Biochemist: A histidine, the residue type that carries phosphate in Hpt domains, lies at the mostly helical site on our target, an Hpt domain-containing protein from Burkholderiales. The binder is a nanobody.

The target sequence is: MTIVSVASFEDESEVLDRTSLAKLAQLDPSGQSRLVERVLTTYQGSLARLRQQIVVGGVGADPSALRMGVHTLKSSSASIGALQLSQLCAEVEQTLREGRTEQLPGLVAQLQREADRVDAAVRRLMAV

The starting nanobody is: EVQLVESGGGLVQAGGSLRLSCVASGITLGGNTNAWYRQPPGNERDWVATIIFFFTFYADSVKGRFTVSRDNAKNTLYLQMNSLEPEDTATYYCWDIRHSIWGQGTLVTVSS

Folding the sequences together gives this model.
Amino acid sequence: MTIVSVASFEDESEVLDRTSLAKLAQLDPSGQSRLVERVLTTYQGSLARLRQQIVVGGVGADPSALRMGVHTLKSSSASIGALQLSQLCAEVEQTLREGRTEQLPGLVAQLQREADRVDAAVRRLMAV
Amino acid sequence: EVQLVESGGGLVQAGGSLRLSCVASGITLGGNTNAWYRQPPGNERDWVATIIFFFTFYADSVKGRFTVSRDNAKNTLYLQMNSLEPEDTATYYCWDIRHSIWGQGTLVTVSS
Repeated sequence: MTIVSVASFEDESEVLDRTSLAKLAQLDPSGQSRLVERVLTTYQGSLARLRQQIVVGGVGADPSALRMGVHTLKSSSASIGALQLSQLCAEVEQTLREGRTEQLPGLVAQLQREADRVDAAVRRLMAV
Repeated sequence: EVQLVESGGGLVQAGGSLRLSCVASGITLGGNTNAWYRQPPGNERDWVATIIFFFTFYADSVKGRFTVSRDNAKNTLYLQMNSLEPEDTATYYCWDIRHSIWGQGTLVTVSS
């Protein structure tokens, strides 16, 4: 049994996709390696770092840092089932490609709010 | 058609090293979760290592000896195995979580 069980996913399903987390759990079905917990712990550290990179890039000082930050966060968020956060990262990425810089502050704000929700959901899963 | 093809297995003496490859066709490995599993003779398939984007995770039995990596340009997953032990003898499989597919396996035999 993993430290993070399927039953605990029900309260967080709006933020973290249940199917995605179940697939991760299936990689270590006995839970002996605590893979899901280890992945979520690693994601928390990465989320904090990438959010800071996005803040720096998002003030217009470094569009490359913003692009790289959202690209990385898009993939890592999808991997744990944070699909709305991943989608917001994709929208920022697309907005940068199209040069629509007037839309970036609003999108980055939405991204940061969803990142707060994801961080909270991950903490709740690991506290159970 | 979607395929994963493992290679690089063979016979090696204890203490030796091997590098396994898993080449994907019909899918792109970059941005995915990929894993290595192994099945010792007469036993069930055991998890070995997982790569999620660029984060890596290992079973305790191989930590420090095995390294998983991915080359997105070559669409290839690797498993570098060092300090091999007879207990590492198994057929090694790669797995792609997004498409839920296995490769055919590559046999590693570690002689004492």

How do they meet?

Structural biologist: Every structure and binding effect here is computed, not measured. Numbering runs sequentially along each chain, with no antibody scheme. The binder's CDR2 lays Phe53, Phe54, Phe55 and Phe57 across the target, from Thr72, next to that histidine, His71, over to Leu35 and Arg38. Its framework Tyr37 hydrogen-bonds to the backbone of target Leu27, and its CDR3 Ile97 rests on target Lys23 and Leu27.

Biochemist: With that nanobody as the baseline, what about mutating its isoleucine 52 to asparagine, phenylalanine 55 to threonine and phenylalanine 57 to threonine?

Structural biologist: Predicted affinity falls, and no reliable pose emerges. The original residues cover target Leu35, Arg38, Val39, Thr42 and Ser46, so small polar replacements probably leave too little nonpolar contact.

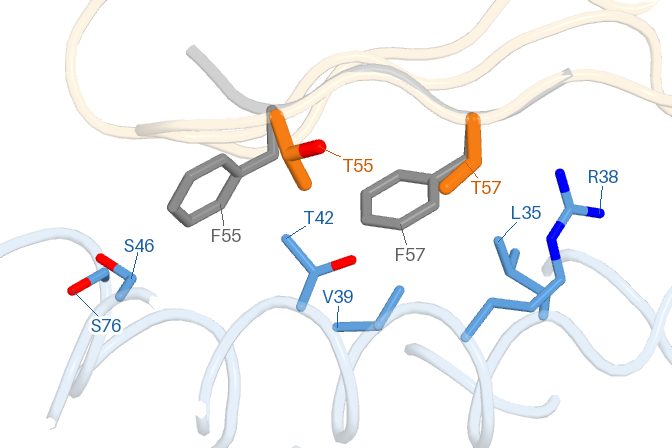
Threonines at binder 55 and 57 near target Val39 and Thr42, overlaid on the earlier pose, with old side chains gray, new ones orange and target residues blue. Here and below, any dashes link polar atoms that lie close in one sampled model; some don't hold up in repeat predictions, and the text doesn't count them.

Biochemist: Next come glycine 31 to leucine, alanine 35 to tyrosine and tryptophan 95 to glutamate.

Structural biologist: This variant is predicted to bind worse and cannot be placed with confidence. Binder Gly31 has no stable contact, while Ala35 and Trp95 graze target Leu27. Bulk or charge beside that leucine may be unwelcome.

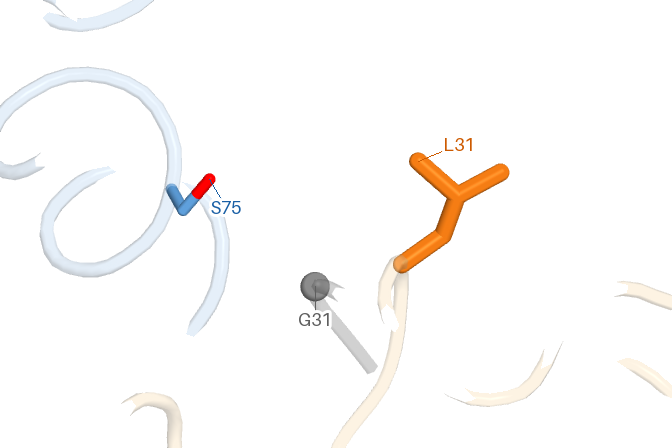
Binder glycine 31 to leucine near target Ser75, overlaid on the earlier pose.

Biochemist: And phenylalanine 53 to alanine, phenylalanine 55 to methionine and tryptophan 95 to phenylalanine?

Structural biologist: Predicted binding is greatly improved, and all three enter the baseline. Binder Ala53 keeps target Ser75 but releases Thr72, and Met55 keeps Thr42 but releases Ser46. In CDR3, Phe95 sits against target Leu27, which tryptophan only brushes. Smaller side chains may let the surfaces settle together, though no single mutation can take the credit.

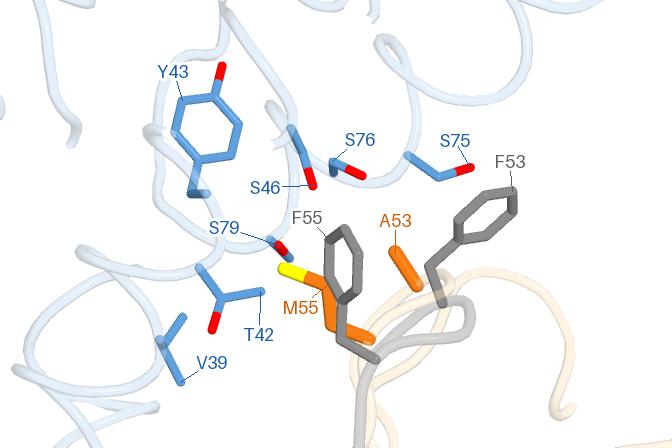
Binder Ala53 and Met55 replacing phenylalanines near target Thr42 and Ser75.

Biochemist: What follows from threonine 33 to serine, phenylalanine 57 to tyrosine and arginine 98 to histidine?

Structural biologist: Predicted affinity is much lower, with no dependable pose. Binder Thr33 and Arg98 hardly reach the target, whereas Phe57 lies on its Leu35, Arg38, Val39 and Thr42. An added hydroxyl might fit poorly there.

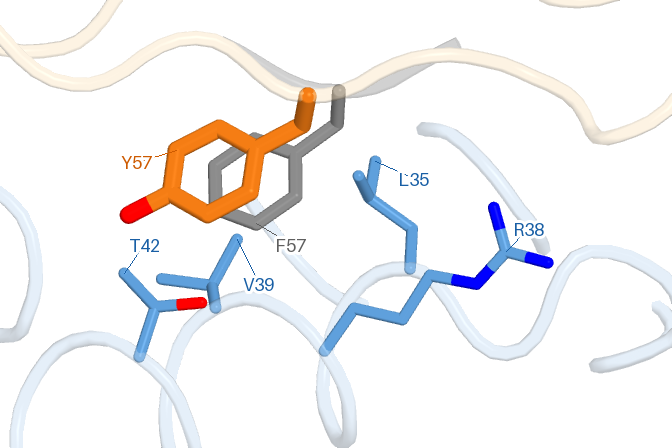
Binder phenylalanine 57 to tyrosine beside target Arg38 and Val39.

Biochemist: Take glycine 30 to threonine, alanine 53 back to phenylalanine and isoleucine 97 to valine.

Structural biologist: These are predicted to impair binding severely. Binder residue 30 stays out of steady contact, Val97 retains target Lys23 and Leu27, and Phe53 regains target Thr72. The contacts don't explain the loss.

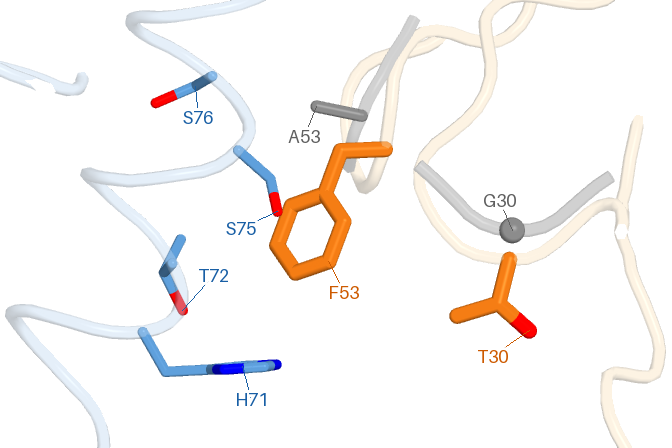
Binder Phe53 and Thr30 replacing alanine and glycine, with target Thr72 and Ser75.

Biochemist: How about alanine 53 to valine with phenylalanine 95 to valine?

Structural biologist: Predicted affinity drops steeply. Binder Val53 still meets target Ser75, but Val95 loses target Leu27, presumably because it is too short to stand in for the ring.

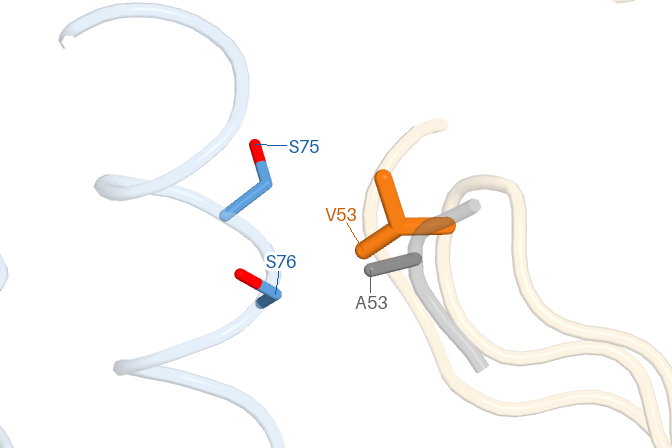
Binder alanine 53 to valine beside target Ser75 and Ser76.

Biochemist: Now threonine 33 to isoleucine, phenylalanine 57 to valine and arginine 98 to aspartate.

Structural biologist: The variant is predicted to bind better and becomes the baseline. In CDR1, Ile33 leans on target Lys23, and Asp98 forms a salt bridge with that lysine, plausibly suiting it better than a positive arginine. Binder Val57 keeps target Arg38 and Val39 while giving up Leu35 and Thr42. Elsewhere, binder Trp47 gains target Arg38, Met55 gains Tyr43, and Ile52 shifts from Val39 to Leu24.

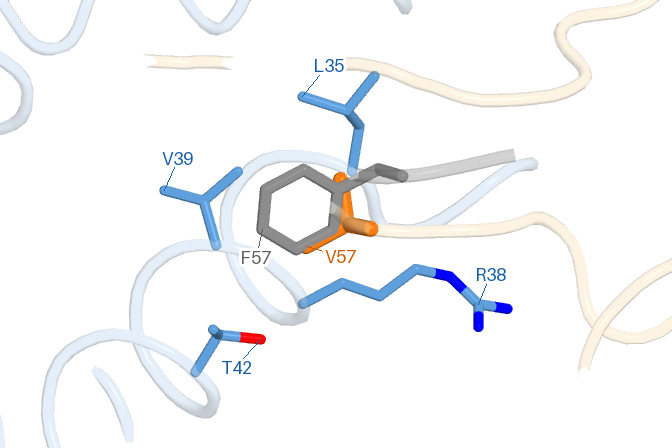
Binder phenylalanine 57 to valine beside target Arg38 and Val39.

Biochemist: What do phenylalanine 54 to histidine and valine 57 to glutamine do?

Structural biologist: Predicted binding is sharply reduced. Binder Gln57 adds hydrogen bonds to target Thr42 and the Arg38 backbone, but His54 holds only Thr72, where phenylalanine also covers His71 and Ser75. The new bonds may not repay the cost of stripping water from polar groups.

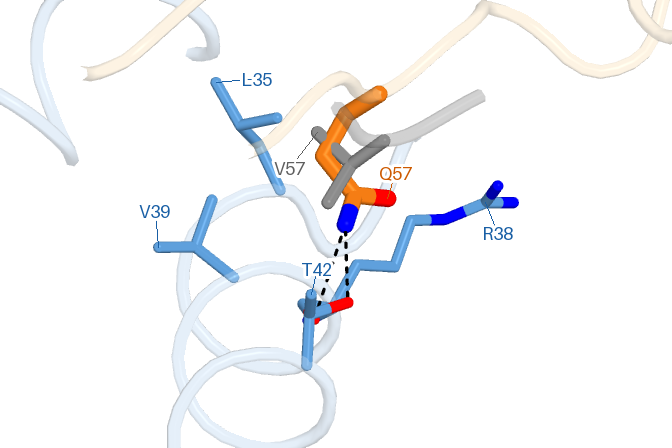
Binder valine 57 to glutamine beside target Arg38 and Thr42.

Biochemist: Consider alanine 53 to glycine, phenylalanine 54 to leucine and tyrosine 58 to isoleucine.

Structural biologist: Predicted affinity is far lower. Binder Gly53 scarcely reaches target Ser75, Leu54 keeps only Thr72, and residue 58 loses its backbone hydrogen bond to target Arg38. CDR2 seems to loosen at several points.

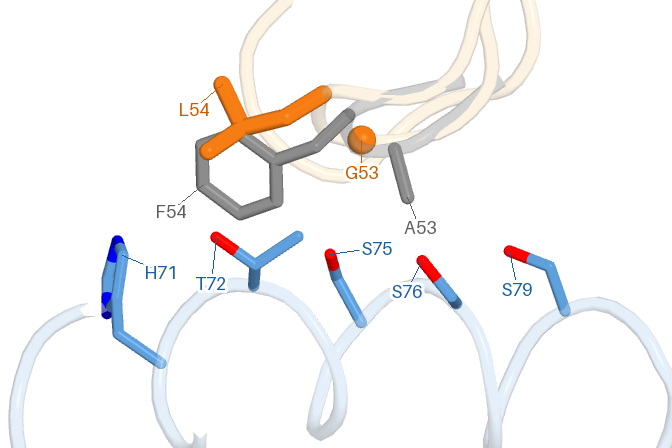
Binder Gly53 and Leu54 replacing alanine and phenylalanine near target His71, Thr72 and Ser75.

Biochemist: And alanine 53 to methionine with isoleucine 97 to glutamine?

Structural biologist: The pair is predicted to impair binding. Binder Gln97 hydrogen-bonds to the backbone of target Lys23 but lets go of Gln26. Binder Met53 stays on target Ser75 while Phe54 loses it, perhaps crowded by its longer neighbor.

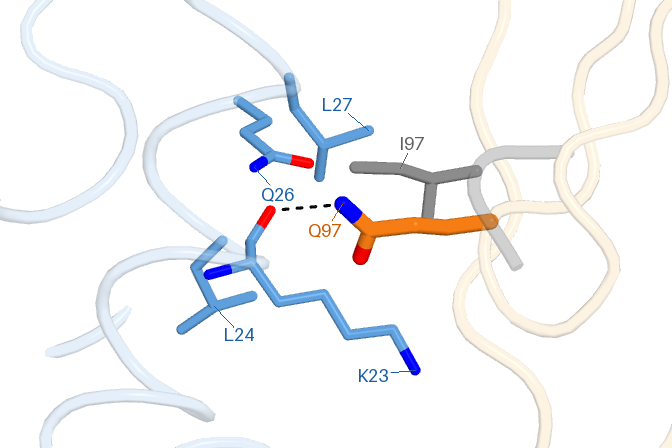
Binder isoleucine 97 to glutamine among target Lys23, Gln26 and Leu27.

Biochemist: What about tyrosine 58 to isoleucine, phenylalanine 95 to isoleucine and isoleucine 97 to leucine?

Structural biologist: Predicted affinity falls. Binder Ile58 again lacks the backbone bond to target Arg38, Ile95 only skims Leu27, and Leu97 holds Lys23 and Leu27 without Gln26. New contacts from binder Ile33 to target Leu24 and Ala35 to Leu27 apparently don't compensate.

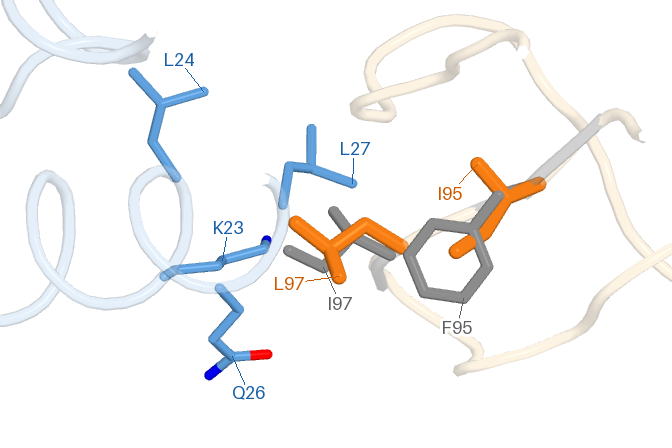
Binder Ile95 and Leu97 replacing phenylalanine and isoleucine near target Lys23 and Leu27.

Biochemist: Then valine 57 to histidine, alanine 59 to glutamate and isoleucine 97 to aspartate?

Structural biologist: That design is predicted to bind much worse, and its placement is uncertain. Binder Ala59 has no lasting contact, but Val57 covers target Val39 and Ile97 covers Leu27, so polar replacements probably face unsuitable surfaces.

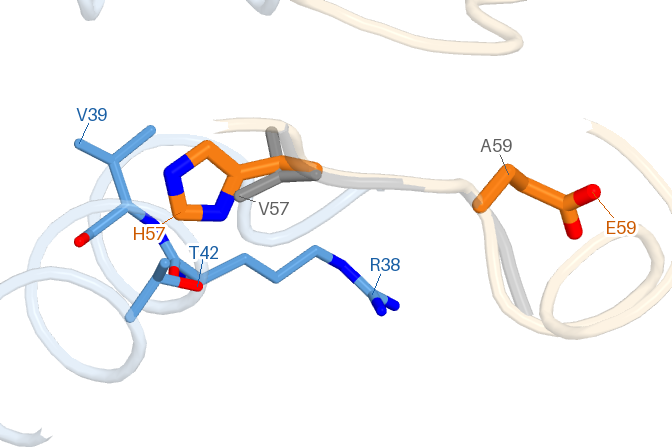
Binder valine 57 to histidine and alanine 59 to glutamate near target Arg38, overlaid on the earlier pose.

Biochemist: Suppose we have valine 57 to isoleucine, phenylalanine 95 to tryptophan and isoleucine 97 to valine.

Structural biologist: Predicted binding is greatly reduced, despite the similar chemistry. Binder Ile57 keeps target Arg38 and Val39, but Tyr58 loses its backbone bond to Arg38. Binder Trp95 makes only glancing contact with target Leu27, and Val97 drops Gln26. Shape evidently matters alongside hydrophobicity.

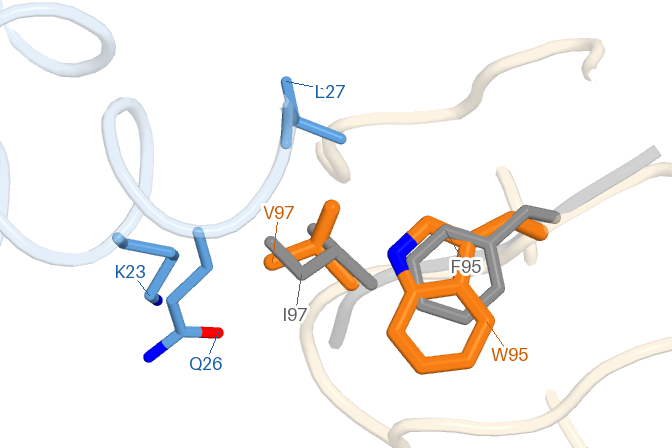
Binder Trp95 and Val97 replacing phenylalanine and isoleucine near target Gln26 and Leu27.

Biochemist: How do isoleucine 33 to arginine, phenylalanine 54 to leucine and valine 57 to phenylalanine fare?

Structural biologist: Predicted affinity falls a long way. Binder Arg33 hydrogen-bonds to the backbones of target Ser20 and Ser79, and Phe57 recovers Leu35 and Thr42, but Leu54 nearly leaves Thr72. Salt bridges from binder Asp60 to target Arg38 and Asp98 to Lys23 disappear, which may outweigh the gains.

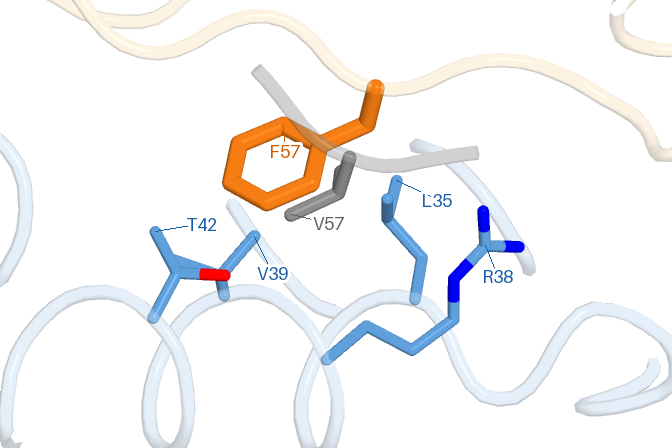
Binder valine 57 to phenylalanine beside target Leu35, Arg38, Val39 and Thr42.

Biochemist: Next are isoleucine 33 to serine, isoleucine 52 to threonine and methionine 55 to leucine.

Structural biologist: They are predicted to impair binding badly, leaving no trustworthy pose. In the baseline, binder Ile33 touches target Lys23, Ile52 touches Leu24 and Ser79, and Met55 touches Thr42, Tyr43 and Ser76. Shorter side chains may leave gaps there.

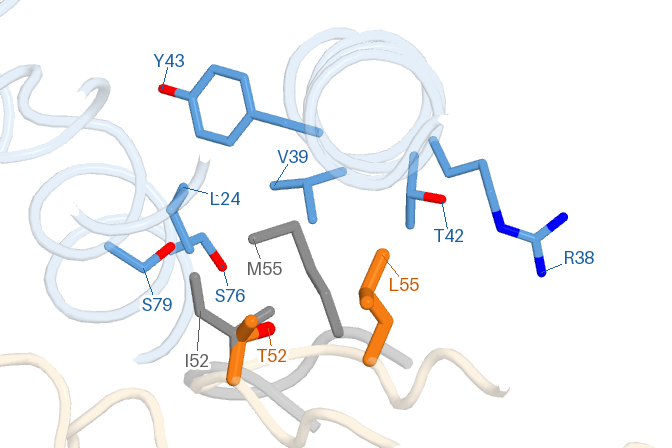
Binder Thr52 and Leu55 replacing isoleucine and methionine near target Leu24 and Tyr43.

Biochemist: And alanine 53 to leucine with valine 57 to tyrosine?

Structural biologist: Predicted affinity is much lower, again without a convincing pose. Both add bulk, against target Ser75 and against Arg38 and Val39 respectively, so crowding is plausible.

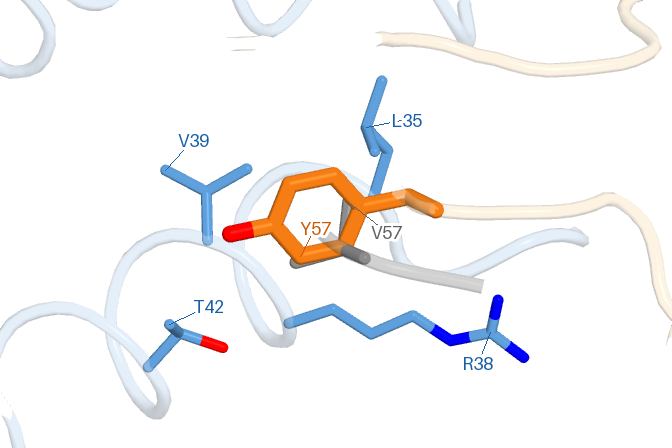
Binder valine 57 to tyrosine beside target Arg38 and Val39.

Biochemist: What about isoleucine 97 to leucine with serine 100 to lysine?

Structural biologist: Predicted affinity rises, and both are carried forward. Binder Leu97 keeps target Lys23 and Leu27 but releases Gln26, which Lys100 now hydrogen-bonds, where serine makes no stable contact. The lysine's reach probably helps, although neither mutation appears alone.

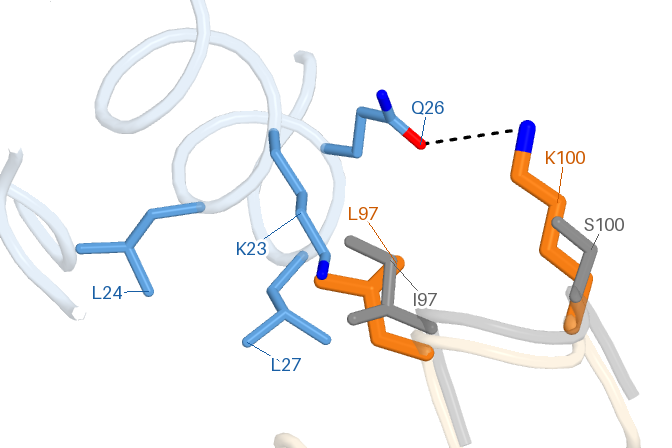
Binder Leu97 and Lys100 replacing isoleucine and serine near target Lys23, Gln26 and Leu27.

Biochemist: And isoleucine 33 to leucine with alanine 59 to leucine?

Structural biologist: This variant is predicted to bind worse. Binder Leu33 trades target Lys23 for Leu24 and Leu27, while residue 59 remains out of steady contact. Binder Phe54 gains target His71 and Leu97 gains Gln26, so the contacts offer no clear explanation.

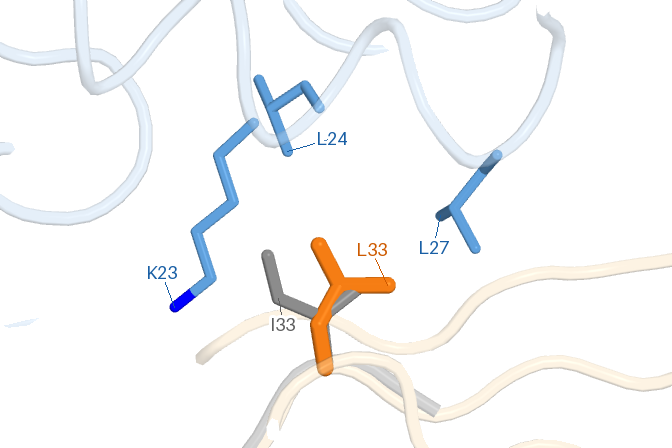
Binder isoleucine 33 to leucine among target Lys23, Leu24 and Leu27.

Biochemist: Which design comes out best overall?

Structural biologist: The baseline that gains Leu97 and Lys100, also carrying Ile33, Ala53, Met55, Val57, Phe95 and Asp98. It is predicted to bind far better than the start, with a confidently modelled interface.

Its sequence is: EVQLVESGGGLVQAGGSLRLSCVASGITLGGNINAWYRQPPGNERDWVATIIAFMTVYADSVKGRFTVSRDNAKNTLYLQMNSLEPEDTATYYCFDLDHKIWGQGTLVTVSS

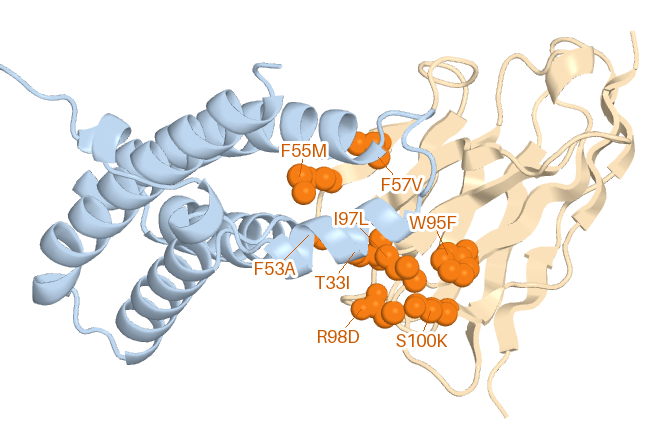
The final complex, target pale blue and binder pale orange, with side chains that differ from the start as orange spheres.

Biochemist: So what does this target want from a binder?

Structural biologist: The predictions favor closely fitted nonpolar side chains bordered by polar partners, though grouped mutations leave individual preferences tentative. Target Leu27 is a hub, met by binder Thr50, Phe95 and Leu97 and hydrogen-bonded through its backbone by Tyr37.

In CDR2, they favor isoleucine at 52 against target Leu24, small alanine at 53 against Ser75, phenylalanine at 54 over Thr72, flexible methionine at 55 against Thr42 and Tyr43, and compact valine at 57 against Arg38 and Val39.

Target Lys23 takes binder Ile33 and a negative charge at 98, and target Gln26 takes a long hydrogen-bond donor at 100. Target Arg38 is held by binder Trp47, the Tyr58 backbone and a salt bridge from Asp60.

The predictions argue against bulk at binder 53 or 57, polar residues at 52, 57 or 97, and replacing Phe54, Tyr58 or Phe95. Nor do they favor extra hydrogen bonds gained at the expense of nonpolar fit or salt bridges.